# Fitting a minibinder to a heavy metal-binding domain

The target is a heavy metal-binding domain-containing protein from Paracoccaceae, possibly a single domain of it. Its binding site combines an exposed strand edge with neighboring helices and loops.

Target sequence: MIDVVGAVGVSHKTFMQGPDLGVALEACREGLRRRAEELGANFVAGCHFQVDFNASVANVTGFGTAVRLLSGKDA

Starting minibinder, 92 residues long: SVEVTFRIEDGENIKFLLILILTRDPDGEIKLSIYFKGADDEEPKEVSEEEAREKMEEAVKDIGLEEIVEQIVKLIRDLRDNPEEWLLIRVN

Here is the predicted structure of the unmutated complex.
Amino acid sequence: MIDVVGAVGVSHKTFMQGPDLGVALEACREGLRRRAEELGANFVAGCHFQVDFNASVANVTGFGTAVRLLSGKDA
Amino acid sequence: SVEVTFRIEDGENIKFLLILILTRDPDGEIKLSIYFKGADDEEPKEVSEEEAREKMEEAVKDIGLEEIVEQIVKLIRDLRDNPEEWLLIRVN
């Protein structure tokens, strides 16, 4: 266990389409990855995501535990 | 474990709460649990994926947010089909 990391991902509606939950979630997950990378972690575990989703926006707030796992030599 | 909590509101009125919990049991078995709480419920109750879809659709039909339900169901299926990618997020 290294530390707790947090991130936010957001998707706003466009002219043609409503907000995209998948985009917001992936942005949040990518933010978690970048915060964990700064700490020297190779994984984020135990994630929690709070999603506020309506016609205008998908907002994902996430946090998890940055960890460095020795999973053996992986290809 | 992974937890995803959806709070769906229309203005200041909460339409529903959906909680997705992805866990690995002591046996190593992975399961997804789904809990739903509508505006008139006092507590969340465990539901199947089909029940969750039905309850979400009913909760939002008066405000036309059925597309949100489809996206949530897609996530439920992704958690079920790709649980390890959610349980342990690889940095690189």

The structures here are computed, and every binding outcome is a model's judgment rather than a measurement. Each design makes one replacement in the best binder so far, called the working design.

## The chain ends and the rim of the site

Would changing the binder's asparagine 92 to glutamine help or hurt the predicted interaction?

Result: Neither, really. Asn92, the binder's last residue, only grazes target Arg34 and Glu37, and the longer glutamine finds no lasting partner. The working design keeps asparagine, since only an improvement is carried forward.

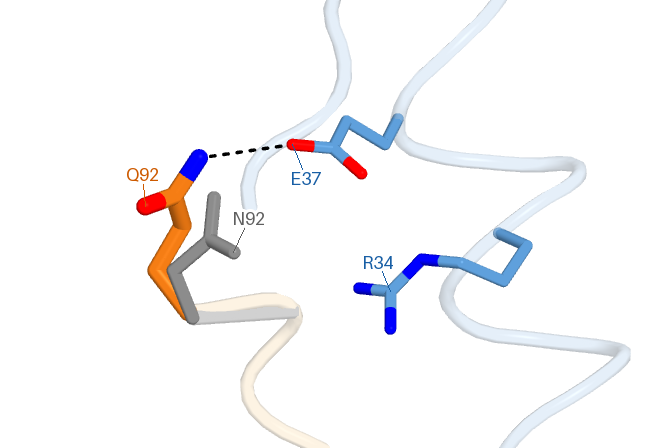
Asparagine 92 to glutamine beside target Arg34 and Glu37, with the old side chain gray, the new one orange and target residues blue. These views use one predicted model apiece and draw its polar contacts as dashes; the text follows the consensus of the predictions, so the two can differ.

How does leucine 88 to lysine compare with the working design in predicted affinity?

Result: It matches closely. In the binder's tail, Leu88 rests against target Phe43, Ala45 and Leu69. Lysine keeps Phe43 and Leu69, presumably through its hydrocarbon stem, and trades Ala45 for a salt bridge with target Asp74. The new charge pair may simply offset the lost packing.

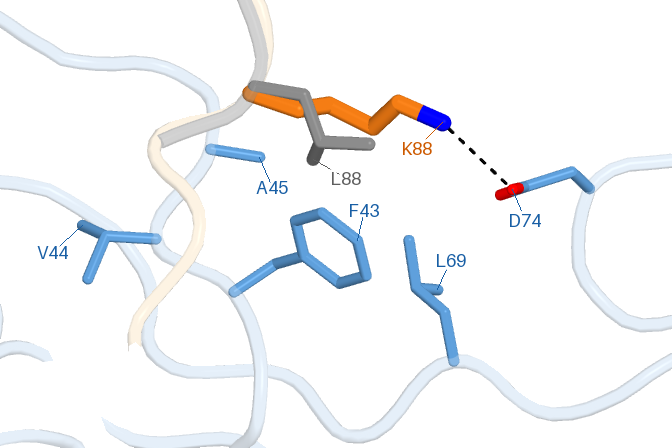
Leucine 88 to lysine, with target Phe43, Ala45, Leu69 and Asp74.

How would serine 1 to aspartate change the binder's modelled engagement with the target?

Result: It leaves engagement unchanged. Either residue merely brushes target Gly46 and Cys47, so the added negative charge has no evident partner.

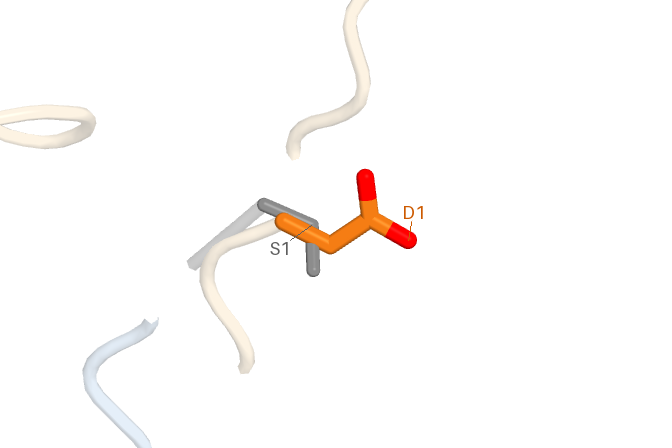
Serine 1 to aspartate, with no target residue near enough to draw.

If you tried leucine 65 to phenylalanine, what would you expect for binding?

Result: Essentially no predicted change. From the binder's second helix, both side chains lean on target Ala55. An alanine offers little surface, which may leave the larger ring nothing more to cover.

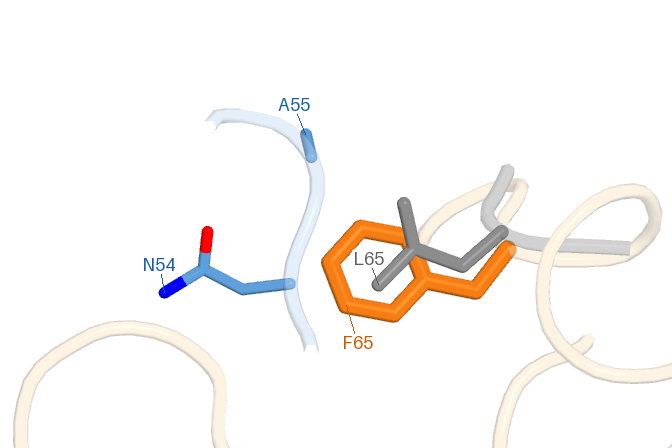
Leucine 65 to phenylalanine near target Asn54 and Ala55.

Gain, loss or no change in predicted binding from isoleucine 89 to valine?

Result: No change. In the binder's tail, Ile89 touches target Arg33 and Cys47 while its backbone hydrogen-bonds to that of Val44. The smaller valine preserves that bond and the Arg33 contact, and lies against Val44 in place of Cys47. Elsewhere, the salt bridge from binder Arg7 to target Asp52 disappears at no apparent cost.

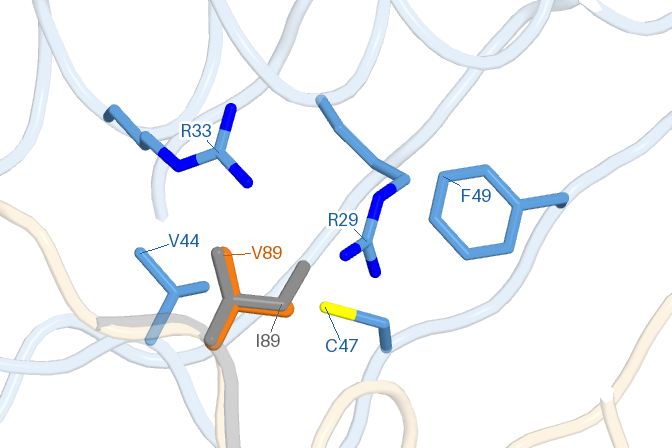
Isoleucine 89 to valine among target Arg33, Val44 and Cys47.

Would arginine 90 to glutamine help or hurt the modelled interaction?

Result: Neither. Both tail residues lie against target Phe43 and hydrogen-bond through their backbone to target Arg33. These contacts do not require a positive charge on the binder, which probably explains why glutamine serves equally well.

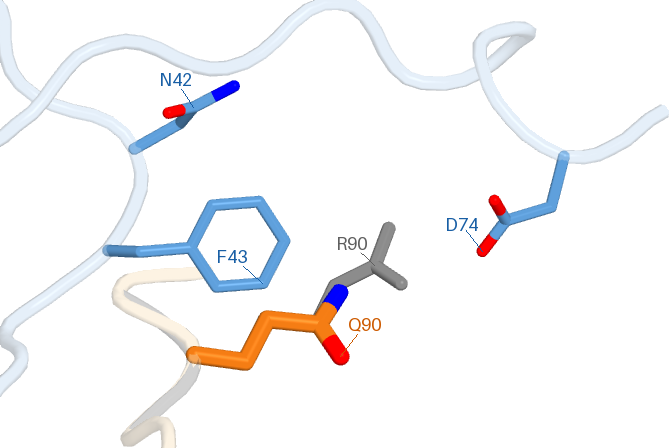
Arginine 90 to glutamine, with target Asn42, Phe43 and Asp74.

## The paired strands

Where does threonine 5 to glycine stand against the working design in predicted affinity?

Result: About level. Thr5, in the binder's first strand, forms backbone hydrogen bonds with target Phe49 and Val51, and glycine makes them with no side chain at all. The bridge between binder Arg7 and target Asp52 is again lost.

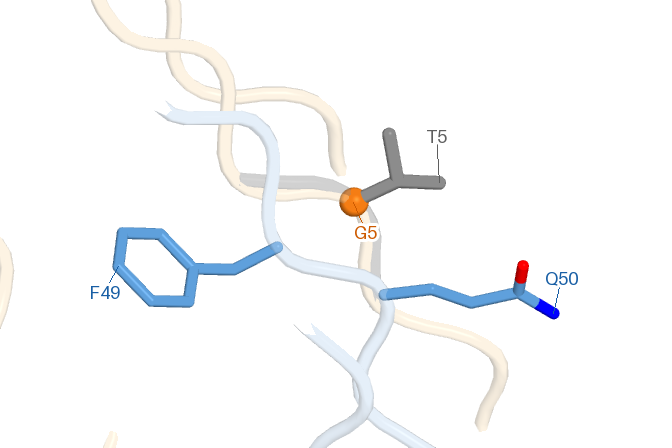
Threonine 5 to glycine opposite target Phe49 and Gln50.

What would arginine 7 to glutamate do to predicted engagement?

Result: Engagement stays much the same. The reversal turns a salt bridge with target Asp52 into a close approach of like charges, normally unfavorable. However, the backbone bond to target Val51 survives, and binder Glu3 gains a hydrogen bond to target His48. Strand pairing seems to matter more here than charge.

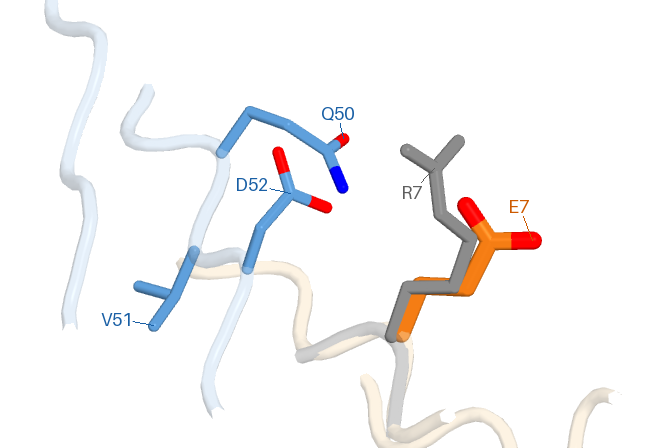
Arginine 7 to glutamate beside target Gln50, Val51 and Asp52.

What binding outcome would you anticipate from threonine 5 to isoleucine?

Result: Essentially no computed change. Isoleucine, whose branched shape suits strands, keeps the backbone bonds to target Phe49 and Val51, and binder Glu3 again bonds to target His48. With glycine also tolerated, this position appears to contribute mainly its backbone.

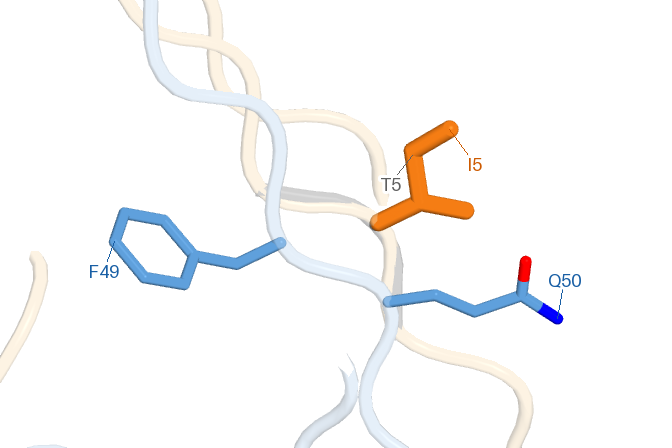
Threonine 5 to isoleucine opposite target Phe49 and Gln50.

## The tail and the helices

Is isoleucine 89 to leucine a predicted gain, a loss or no change?

Result: No change. Leucine retains the contact with target Arg33 and the backbone bond to Val44. It gives up target Cys47 and settles against Arg29, Leu32 and Val44. All three aliphatic side chains tried here fare alike, so touching more residues need not mean a better fit.

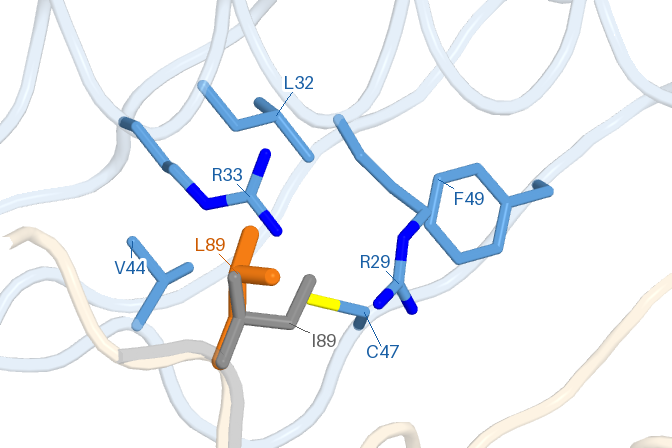
Isoleucine 89 to leucine among target Arg29, Leu32, Arg33 and Val44.

Would leucine 87 to arginine help or hurt the computed interaction?

Result: Neither, really. In the binder's third helix, both residues only skim target Val44, Ala45 and Gly46. Farther away, binder Glu3 gains a hydrogen bond to target His48 and binder Val2 loses touch with target Phe49, with no net effect.

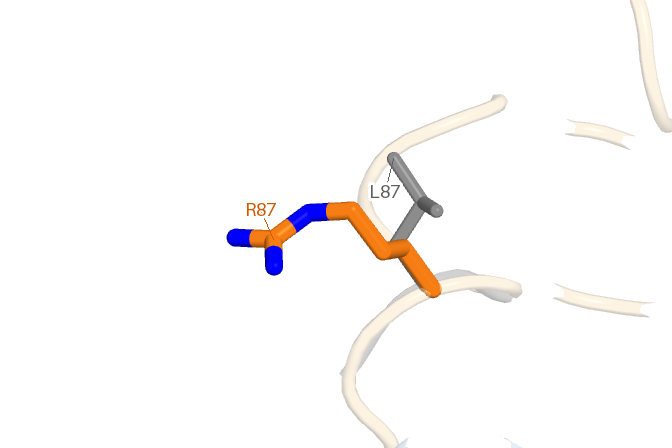
Leucine 87 to arginine, with no target residue within drawing range.

How does isoleucine 68 to histidine compare with the working design in predicted affinity?

Result: It outperforms the working design and takes its place. Ile68, in the binder's second helix, sits against target Phe53 and Asn54. Histidine keeps both, reaches target Pro19 and hydrogen-bonds to the backbone of Asn54. The likely advantage is a flat ring that can pack while offering polar nitrogens, which isoleucine lacks, to a patch where nonpolar side chains meet exposed backbone.

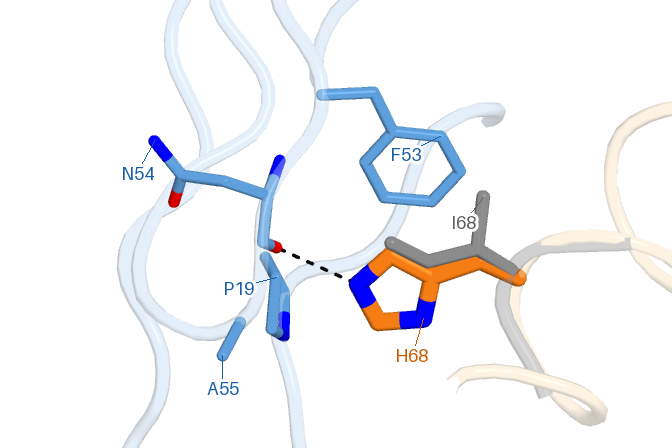
Isoleucine 68 to histidine, with target Pro19, Phe53 and Asn54.

## Along the first strand and at the tail's tip

With His68 in the binder, how would glutamate 3 to tryptophan change modelled engagement?

Result: It leaves engagement unchanged. In the working design, Glu3 now only grazes target Gly46, Cys47 and His48. Tryptophan lies against His48 and pairs its backbone with target Cys47 and Phe49, as glutamate does in the starting design. The strand apparently shifts position without any advantage.

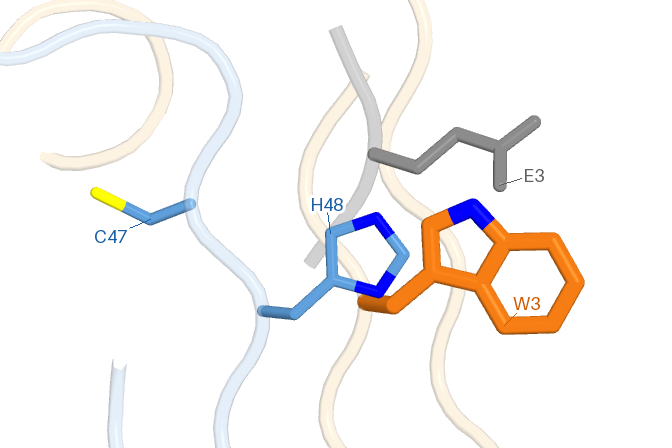
Glutamate 3 to tryptophan near target Cys47 and His48, with the old binder overlaid on the new pose.

If you tried valine 4 to tyrosine, what would you expect for binding?

Result: A predicted decline. Binder Val4 nestles against target Phe49, and tyrosine touches Cys47 as well. Yet the tail loses contacts: binder Leu88 parts from target Leu69, and binder Val91 loses its packing with target Arg33 and its hydrogen bond to Arg34. The bulky ring plausibly disturbs how the strand and tail sit together. Valine stays.

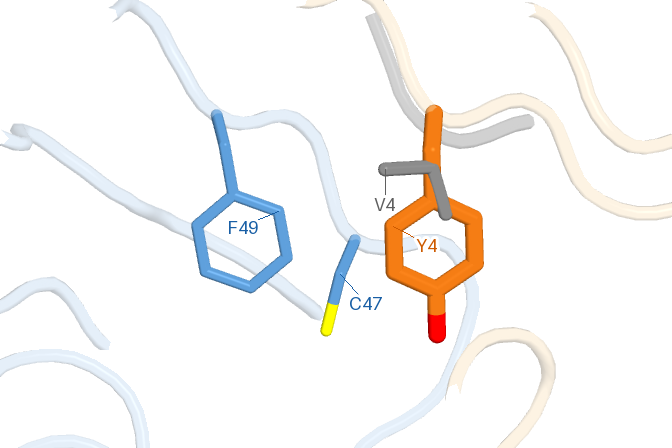
Valine 4 to tyrosine beside target Cys47 and Phe49.

Gain, loss or no change in computed binding from glutamate 3 to alanine?

Result: No change. Like tryptophan, alanine replaces glutamate's glancing contacts with backbone bonds to target Cys47 and Phe49 and packing against His48. Such different sizes giving the same outcome suggest that this side chain matters little.

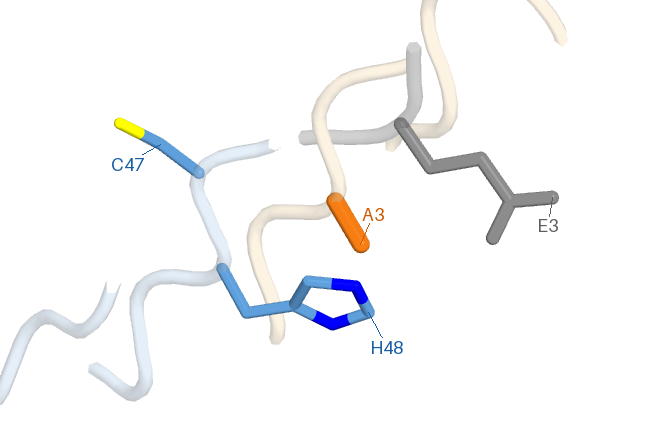
Glutamate 3 to alanine near target Cys47 and His48, with the old binder overlaid on the new pose.

Would valine 91 to isoleucine help or hurt the predicted interaction?

Result: Neither. Near the binder's tip, Val91 contacts target Arg33, Glu37, Asn42 and Phe43. Isoleucine also reaches target Ala36 and Ala41 and keeps the backbone pairing with Asn42, but its backbone loses the hydrogen bond to Arg34. The changes may cancel.

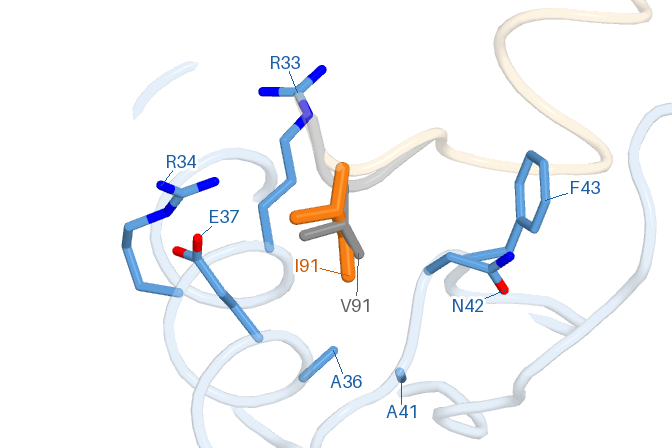
Valine 91 to isoleucine among target Arg34, Ala36, Ala41 and Asn42.

How does aspartate 10 to methionine measure up to the working design in predicted affinity?

Result: It comes out ahead, and Met10 joins His68 in the working design. At the end of the binder's first strand, Asp10 scarcely meets target Phe53 and Asn54, whereas methionine settles against the Phe53 ring. A flexible, nonpolar side chain probably suits that surface better than a short, charged one.

Other contacts appear too and may share in the benefit: binder Phe6 meets target Leu25, binder Arg7 lies against target Gln50, and binder Glu9 hydrogen-bonds to that same glutamine.

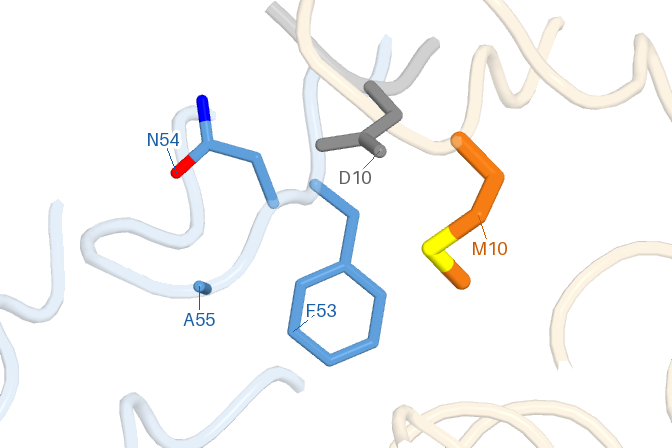
Aspartate 10 to methionine, with target Phe53, Asn54 and Ala55.

In this new setting, how would threonine 5 to isoleucine change predicted engagement?

Result: Engagement holds steady. Binder Thr5 now pairs with target Cys47 and Phe49, two residues along from its original partners, and hydrogen-bonds to target His48. Isoleucine preserves the pairing and exchanges the His48 bond for packing, apparently an even trade.

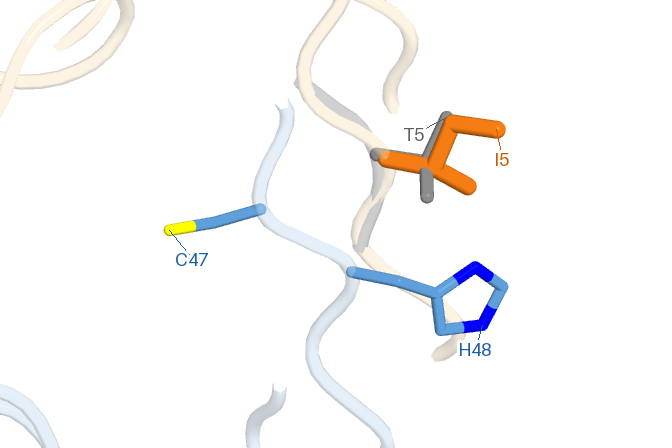
Threonine 5 to isoleucine opposite target Cys47 and His48.

With Met10 in the binder, what would you anticipate from valine 91 to isoleucine?

Result: Essentially no change in predicted binding. The larger side chain again adds target Ala36 and Ala41 while the hydrogen bond to target Arg34 is lost. The replacement in the strand seems not to alter this balance in the tail.

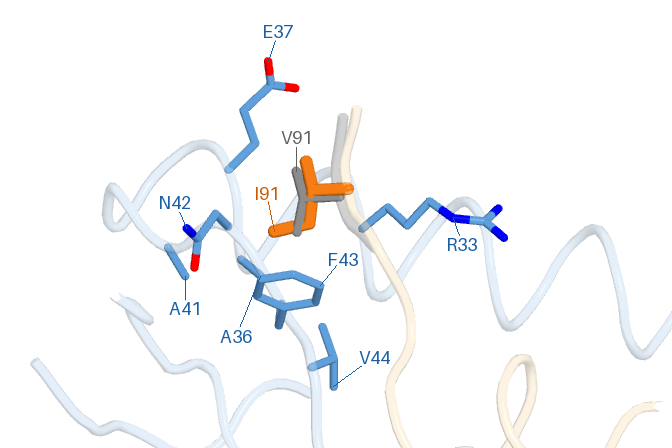
Valine 91 to isoleucine among target Arg33, Ala36, Glu37 and Ala41.

## The whole interface

The best design carries isoleucine 68 to histidine and aspartate 10 to methionine. Its predicted binding is far better than that of the starting design, and its interface is modelled with confidence.

Final sequence: SVEVTFRIEMGENIKFLLILILTRDPDGEIKLSIYFKGADDEEPKEVSEEEAREKMEEAVKDIGLEEHVEQIVKLIRDLRDNPEEWLLIRVN

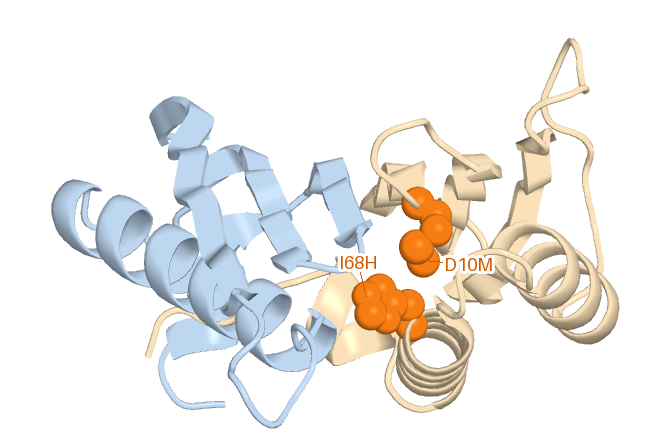
The final complex, with the target pale blue, the binder pale orange and the replaced side chains, His68 and Met10, as orange spheres.

The predictions favor close attention to target Phe53, which both improvements touch. At binder position 10, they prefer nonpolar methionine to aspartate. At position 68, they prefer histidine, which combines packing with a hydrogen bond to the target's Asn54 backbone. Binder Gln71 and Ile72 also surround Phe53, while binder Phe6 and Trp86 cover target Leu25 and Phe49, though no replacement tests these four.

The modelled interface also rests on backbone pairing. Binder positions 5, 7, 9 and 11 follow the target strand from Cys47 to Phe53, and the side chains tried at 3, 5 and 7 make little difference. The tail pairs with target Asn42 and Val44, accepting leucine or lysine at 88 and the similar aliphatic residues tried at 89 and 91.

The thing to avoid appears to be bulk at binder position 4, where the predictions favor compact valine over tyrosine. They offer no reward for the added salt bridge or the replacements at the chain ends. What they favor is a well-matched surface around target Phe53, with the strand and tail both left seated.